Interviewer: The target is small ribosomal subunit protein bS6 from Clostridia: MNKYESVIIVNPNIDEAGLKALEEKFTGLINENGKVESVENMGKKRLAYEIKKFKEGTYMLFNFEANPDSIKELERVYRITDDVIKFIVVRKED

The starting antibody Fv is: VH: QVQLVQSGAEVKKPGSSVKVSCKASGYTFGDYFIHWVRQAPGQGLEWMGIINARVDFTYYNQRFKGRVTITADESTSTAYMELSSLRSEDTAVYYCARSKGITSPFDYWGQGTLVTVSS VL: DIVMTQTPLSLSVTPGQPASISCRSSQSVEDKKGTNYLHWYLQKPGQSPQLLIYKASNRASGVPDRFSGSGSGTDFTLKISRVEAEDVGVYYCMQSKGAQATFGQGTKLEIK

Co-folded model of the target and the binder:
Amino acid sequence: MNKYESVIIVNPNIDEAGLKALEEKFTGLINENGKVESVENMGKKRLAYEIKKFKEGTYMLFNFEANPDSIKELERVYRITDDVIKFIVVRKED
Amino acid sequence: QVQLVQSGAEVKKPGSSVKVSCKASGYTFGDYFIHWVRQAPGQGLEWMGIINARVDFTYYNQRFKGRVTITADESTSTAYMELSSLRSEDTAVYYCARSKGITSPFDYWGQGTLVTVSS
Amino acid sequence: DIVMTQTPLSLSVTPGQPASISCRSSQSVEDKKGTNYLHWYLQKPGQSPQLLIYKASNRASGVPDRFSGSGSGTDFTLKISRVEAEDVGVYYCMQSKGAQATFGQGTKLEIK
Repeated sequence: MNKYESVIIVNPNIDEAGLKALEEKFTGLINENGKVESVENMGKKRLAYEIKKFKEGTYMLFNFEANPDSIKELERVYRITDDVIKFIVVRKED
Repeated sequence: QVQLVQSGAEVKKPGSSVKVSCKASGYTFGDYFIHWVRQAPGQGLEWMGIINARVDFTYYNQRFKGRVTITADESTSTAYMELSSLRSEDTAVYYCARSKGITSPFDYWGQGTLVTVSS
Repeated sequence: DIVMTQTPLSLSVTPGQPASISCRSSQSVEDKKGTNYLHWYLQKPGQSPQLLIYKASNRASGVPDRFSGSGSGTDFTLKISRVEAEDVGVYYCMQSKGAQATFGQGTKLEIK
């Protein structure tokens, strides 16, 4: 298991219930082959440039451990989720 | 040993742009984040933005209202910060700094680049 | 934005005496697992900032044990048990809980 940090930028127009549903979805996905350590709502921020016609986005930060083989699937699910505007996944060293 | 080496001091006129470089060595550039932080004379530190070149991630302090553009070139291990529409209050020392992750502390800093905006 | 407020903004300390610097955030910088994304830097005269304390209480490599950090949530303290001449400079707290980092205003430490 390796330690990871992931940020997703979410459609700024979804409500708190929708944001919570996304949190639960991705937490569940990560927990299938890892363990979520924390999830933080980092708030709505103006983007440096327009992404998918959005000028703002809601940032969520996931800190987790996971099997490296599962990262491609997480990234794939991020890509196909309409409310996810942009994402990163970074491996942390311990 | 990790080192961040910045480009030299610049003197600019109001309304122009400046581009400061930060060349990294001693580590794998794309595995880490580069932040830009400025310090006006006699003032505190102000965070400007963050980049990771490998995953095409950038995020900016909204107080600059799109005047800041941060880029990076992984092949040369170099980050850049461009500040446009310069004003006299943009006179500052500009630093680059490294972090392992987005929420990590800044463990190494460049030497700073003085940018003077003078009419 | 998370606003970081330091007190005092200036300190004058006799060598060998303790010093204490407070940092307060406008929102919690603690995550759900109890990690505090609060860090302390020292900027010595004419130098770039250097990391002293990370995640509230962990000393960075090479930092003397006379430096200690404490606190959680919104209230944090940096302590120097016995101030030495090399400790002069400006101390900054910084939060990194989100993508946007913010610094306190700085606390200038001088020797009396």

Designer: Every structure and binding change discussed here is a computational prediction, not an experimental observation.

Interviewer: With each chain numbered sequentially, what does VH I102->R do?

Designer: This CDR-H3 isoleucine rests against target E5 and V7, and its backbone hydrogen-bonds to E5. The mutant is predicted to bind more weakly, so isoleucine stays. The complex cannot be placed reliably, which leaves no contacts to explain why.

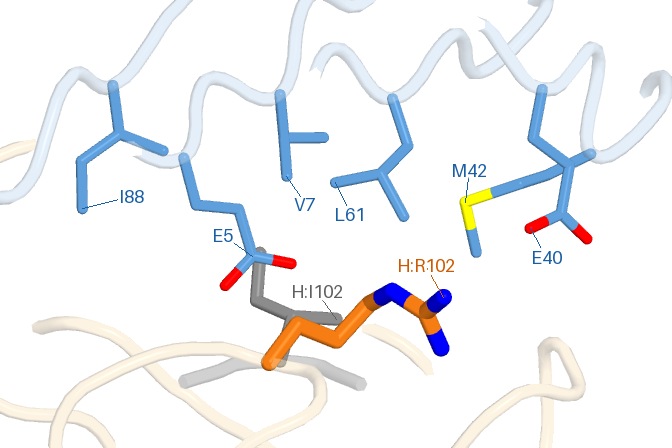
VH I102->R near target E5, V7 and L61, with the old side chain gray, the new one orange and target residues blue. Dashes in these pictures mark polar contacts in a single prediction; the description keeps to bonds found in a majority of the models.

Interviewer: What about VH F33->Y together with VL K97->E?

Designer: The CDR-H1 phenylalanine touches target I88 and V90, and the CDR-L3 lysine forms a salt bridge with target E40. Predicted binding is about the same, and neither substitution is kept. In a shifted pose, the tyrosine hydrogen-bonds to target E5 while VH T103 stops doing so, and the glutamate faces the like charge of E40. Gains and losses may cancel.

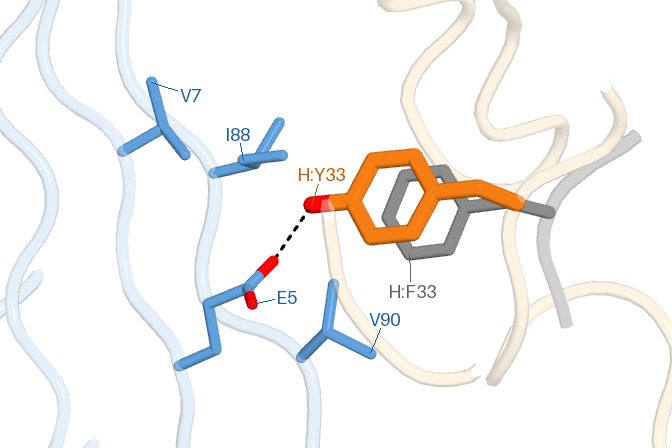
VH F33->Y with target E5, I88 and V90.

Interviewer: And VL K33->S?

Designer: This CDR-L1 lysine lies against target E37, close to the positive charge of target K35. The modelled interaction gets stronger, and this mutant becomes the working design. Serine still touches E37 as the pose adjusts. Removing the repulsion between two lysines is the likely benefit.

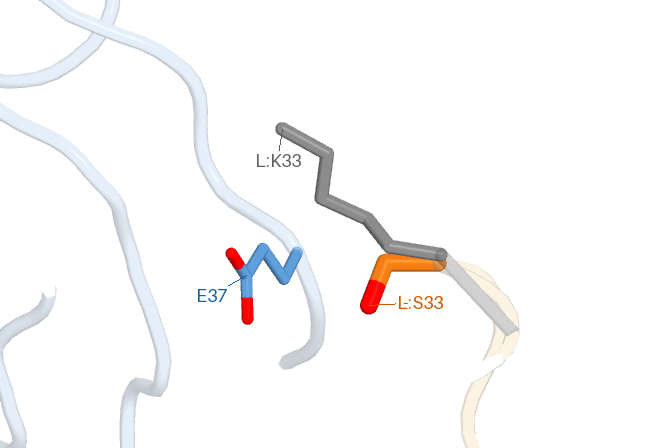
VL K33->S beside target E37, with the old binder overlaid on the new pose.

Interviewer: How does VH G101->S fare?

Designer: The glycine, in CDR-H3, only grazes target E5 and V90. With serine the antibody is predicted to bind more tightly, so the substitution is carried forward. Serine sits against E5 and hydrogen-bonds to it, suggesting that a small hydroxyl suits the space beside this carboxylate.

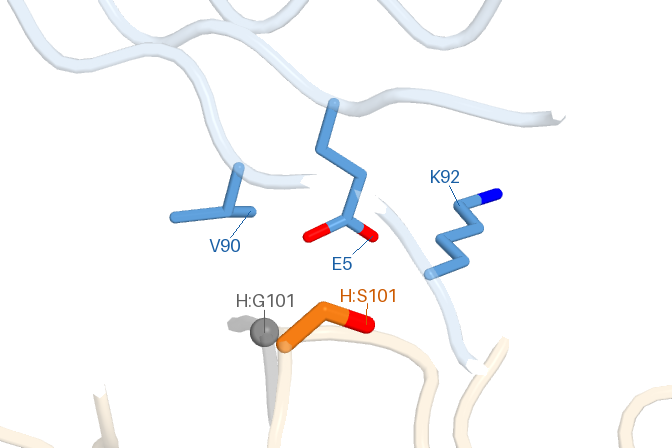
VH G101->S with target E5, V90 and K92.

Interviewer: What happens with VH V55->L plus VL G98->K?

Designer: The CDR-H2 valine touches target I88 and bonds through its backbone to target K86, while the CDR-L3 glycine hardly reaches target E40. The modelled interaction gets much stronger, and both substitutions join the working design. Leucine retains valine's contacts, and lysine settles against E40. Elsewhere, VH Y59 gains a hydrogen bond to the backbone of target M42, VH I102 reaches target L61, and VL D31 meets target E37. Fuller hydrophobic packing and charge attraction could both help, but their shares cannot be separated.

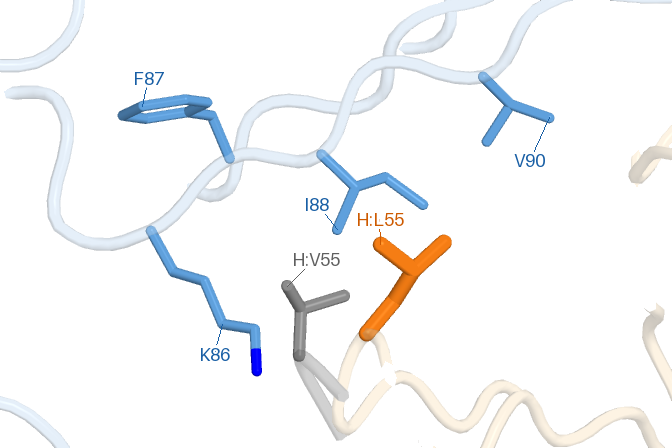
VH V55->L with target K86, I88 and V90.

Interviewer: Next door, what does VH D56->W do?

Designer: The aspartate touches and hydrogen-bonds to target Y49, and holds target K86 through a salt bridge and a backbone hydrogen bond. This mutant is predicted to bind far more weakly and is set aside. Tryptophan still leans on Y49 but makes none of those polar bonds, and VL D31 and VL Y37 lose their hydrogen bonds to target N63. Aromatic bulk apparently cannot replace a well-placed negative charge.

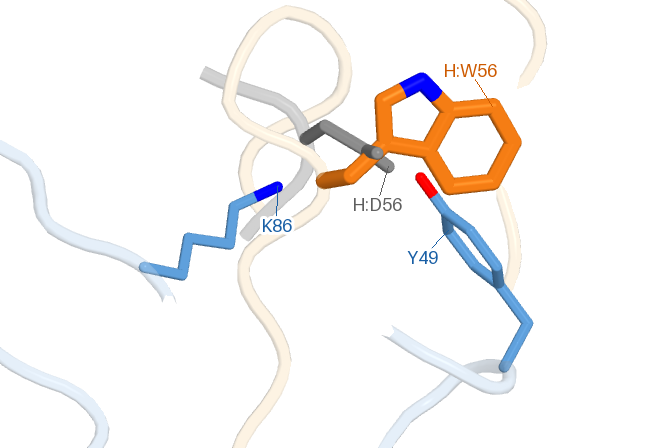
VH D56->W with target Y49 and K86.

Interviewer: What about VH S101->D?

Designer: That replaces the serine bonded to target E5. The modelled interaction gets weaker, so serine remains. Aspartate touches target E5 and K92, but puts two carboxylates close together, and their repulsion probably outweighs any attraction to the lysine. The same two VL bonds to target N63 also disappear.

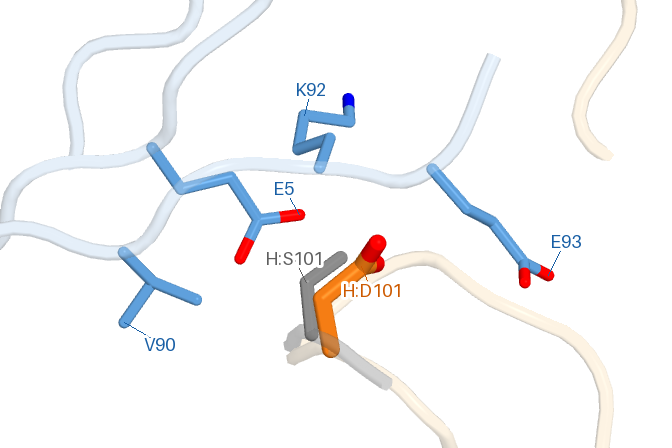
VH S101->D among target E5, K92 and E93.

Interviewer: And VH T58->P combined with VL K97->F?

Designer: Both are marginal contacts in the working design: the CDR-H2 threonine brushes target A48 and Y59, and the lysine brushes target S38, E40 and L61. The double mutant is predicted to bind more weakly and is dropped. The proline's backbone bonds to target Y59, while phenylalanine scarcely meets E40. The pose moves, giving VH L55 more contacts but breaking both links from VH D56 to target K86. Proline's rigidity may reposition the loop, though either substitution could be responsible.

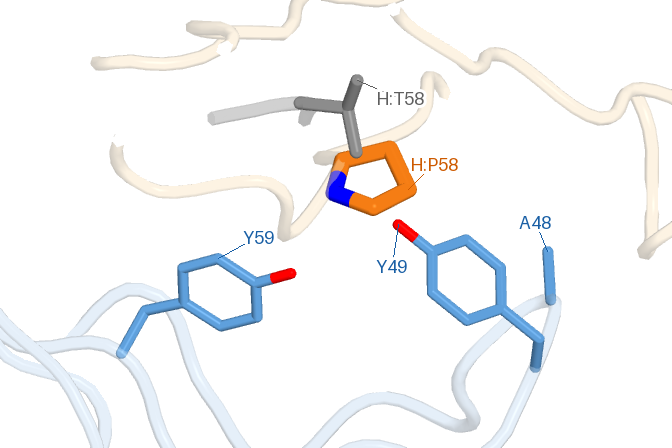
VH T58->P with target A48, Y49 and Y59.

Interviewer: What does a positive charge do, in VH S101->K?

Designer: Again the starting point is serine's hydrogen bond to target E5. The modelled interaction gets much weaker, and the working design stands. Lysine touches E5 without forming a hydrogen bond or salt bridge. Its neighbours suffer too: VH K100 loses target E93, and VH I102 no longer nestles against E5. The long side chain seems to disturb the loop despite its complementary charge.

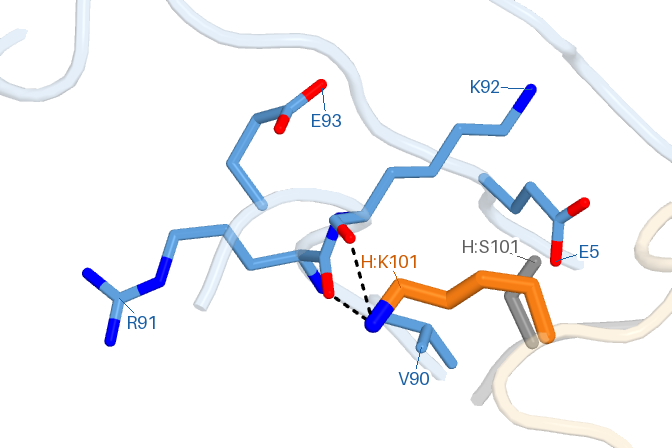
VH S101->K with target E5, V90, K92 and E93.

Interviewer: How about VH Y32->F?

Designer: This CDR-H1 tyrosine makes only glancing contact with target E93. Predicted binding hardly changes, and tyrosine is retained. Phenylalanine finds no consistent partner, and CDR-L1 loses bonds to target N63 and E37 without evident cost. The hydroxyl seems to contribute little.

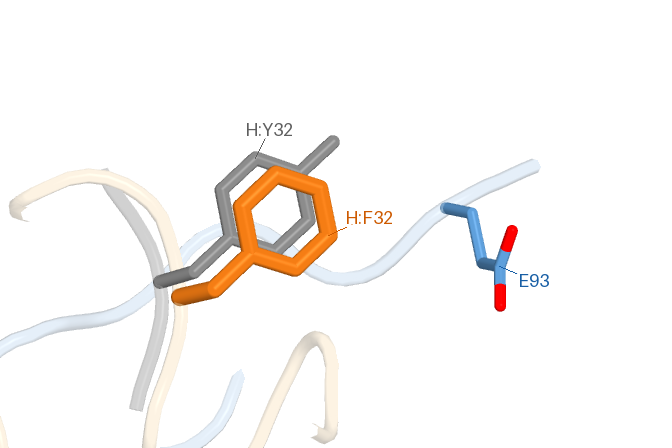
VH Y32->F near target E93.

Interviewer: What comes of VH I102->H with VL D31->S?

Designer: The isoleucine now lies against target E5 and L61, with its backbone bonded to E5. The CDR-L1 aspartate hydrogen-bonds to target N63 and touches the like-charged target E37. The mutant is predicted to bind much more weakly, so neither substitution stays. Histidine adds a hydrogen bond to E5 but gives up L61, while serine bonds to E37 in place of N63. Lost hydrophobic packing may outweigh the new polar bonds, although this pair does not isolate the cause.

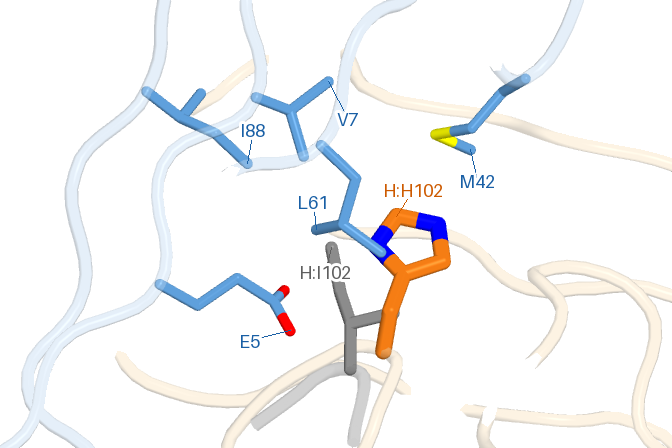
VH I102->H with target E5, V7 and L61.

Interviewer: And VH T58->V alone?

Designer: Threonine is only just in reach of target A48 and Y59. The modelled interaction is about as strong as before, and valine is not adopted. It rests on A48, while contact with target E5 is redistributed within CDR-H3. A similarly sized side chain appears tolerable at this edge.

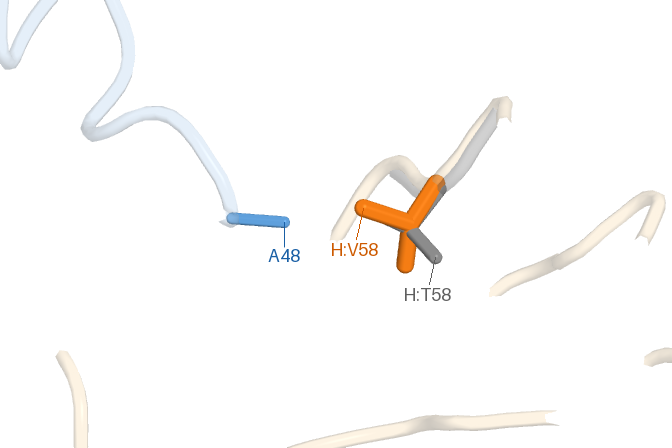
VH T58->V beside target A48.

Interviewer: What does VH L55->H change?

Designer: Leucine contacts target I88, with its backbone bonded to target K86. Predicted binding stays roughly level, and the working design keeps leucine. Histidine preserves both contacts and adds target V90, but VH D56 loses its salt bridge to K86. The extra packing may offset that and other losses.

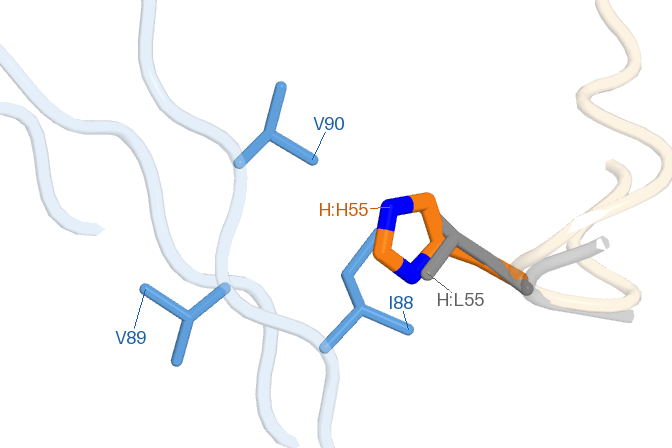
VH L55->H with target I88 and V90.

Interviewer: Suppose VH S101->K comes with VH T103->N?

Designer: The serine bonds to target E5, and the CDR-H3 threonine bonds to target E5 and K92. This combination is predicted to bind far more weakly and is discarded. Lysine again merely touches E5. Asparagine keeps the backbone bond to E5 but trades threonine's side-chain bonds for one to target N63. Lysine alone already carries a large predicted penalty, so asparagine's own effect is unclear.

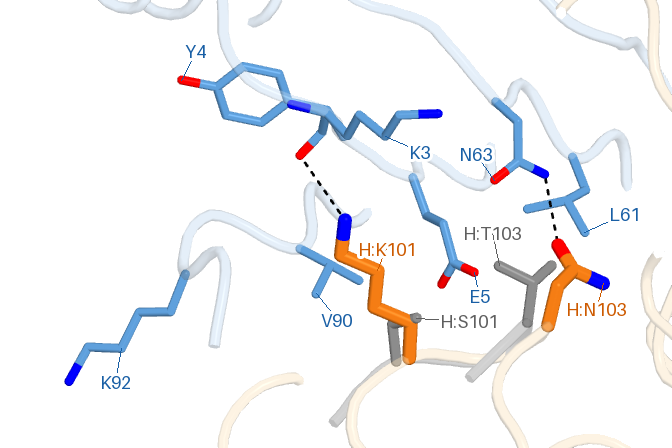
VH S101->K and VH T103->N with target E5, N63 and K92.

Interviewer: What about VH S101->G alongside VL K32->S?

Designer: The serine has its bond to target E5, while the CDR-L1 lysine touches target E37 and pairs with it backbone to backbone. The modelled interaction is essentially unchanged, and neither substitution is taken up. Glycine loses the E5 bond, but the new VL serine keeps the backbone pairing and adds a hydrogen bond to the E37 backbone. VH S104 also gains a bond to target E93. These additions may compensate for the loss at E5.

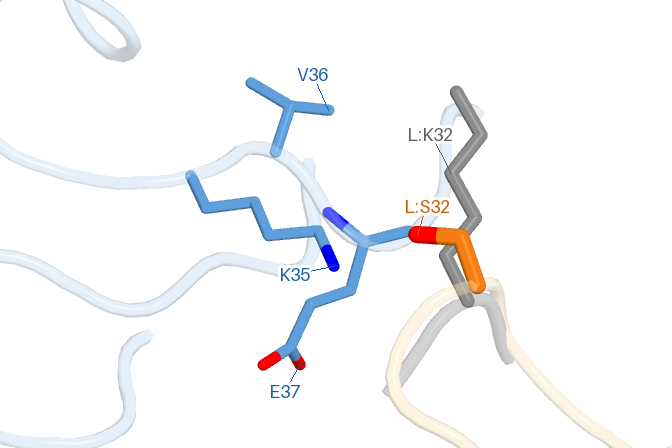
VL K32->S with target K35, V36 and E37.

Interviewer: Which design ranks highest overall?

Designer: The one carrying VH V55->L, VH G101->S, VL K33->S and VL G98->K. It is predicted to bind far more tightly than the start, with a confidently modelled interface. Its sequence is: VH: QVQLVQSGAEVKKPGSSVKVSCKASGYTFGDYFIHWVRQAPGQGLEWMGIINARLDFTYYNQRFKGRVTITADESTSTAYMELSSLRSEDTAVYYCARSKSITSPFDYWGQGTLVTVSS VL: DIVMTQTPLSLSVTPGQPASISCRSSQSVEDKSGTNYLHWYLQKPGQSPQLLIYKASNRASGVPDRFSGSGSGTDFTLKISRVEAEDVGVYYCMQSKKAQATFGQGTKLEIK

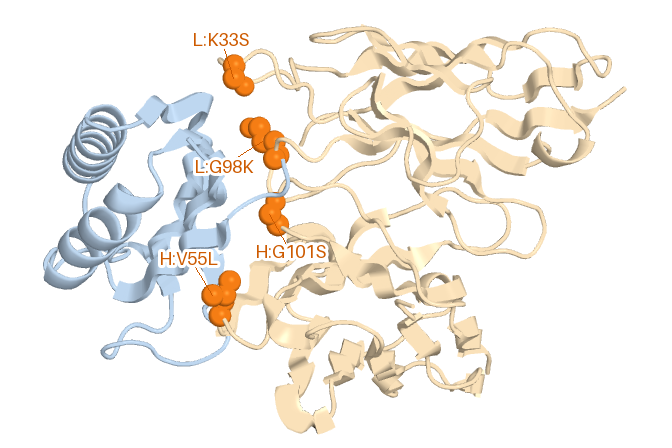
The final complex, with the target pale blue, the binder pale orange and side chains that differ from the start as orange spheres.

Interviewer: So what does this target want from a binder?

Designer: The predictions favor a CDR-H3 fitted closely around target E5, with small hydroxyl side chains at VH 101 and 103 and a hydrophobic isoleucine at VH 102 reaching target L61. In CDR-H2, they favor aspartate at VH 56 for target Y49 and K86. Around it, VH F33, L55 and F57 cover the strand residues V7, I88 and V90 of the target, with histidine also tolerated at VH 55.

In VL, they favor a small neutral residue at 33, near target K35 and E37. Lysine at VL 98 beside target E40 is supported only jointly with leucine at VH 55.

The substitutions to avoid are aspartate or lysine at VH 101, arginine at VH 102 and tryptophan at VH 56. Histidine at VH 102 and proline at VH 58 are suspect, though seen only in double mutants. An opposite charge or an extra hydrogen bond appears to help only when the side chain also fits among its neighbours.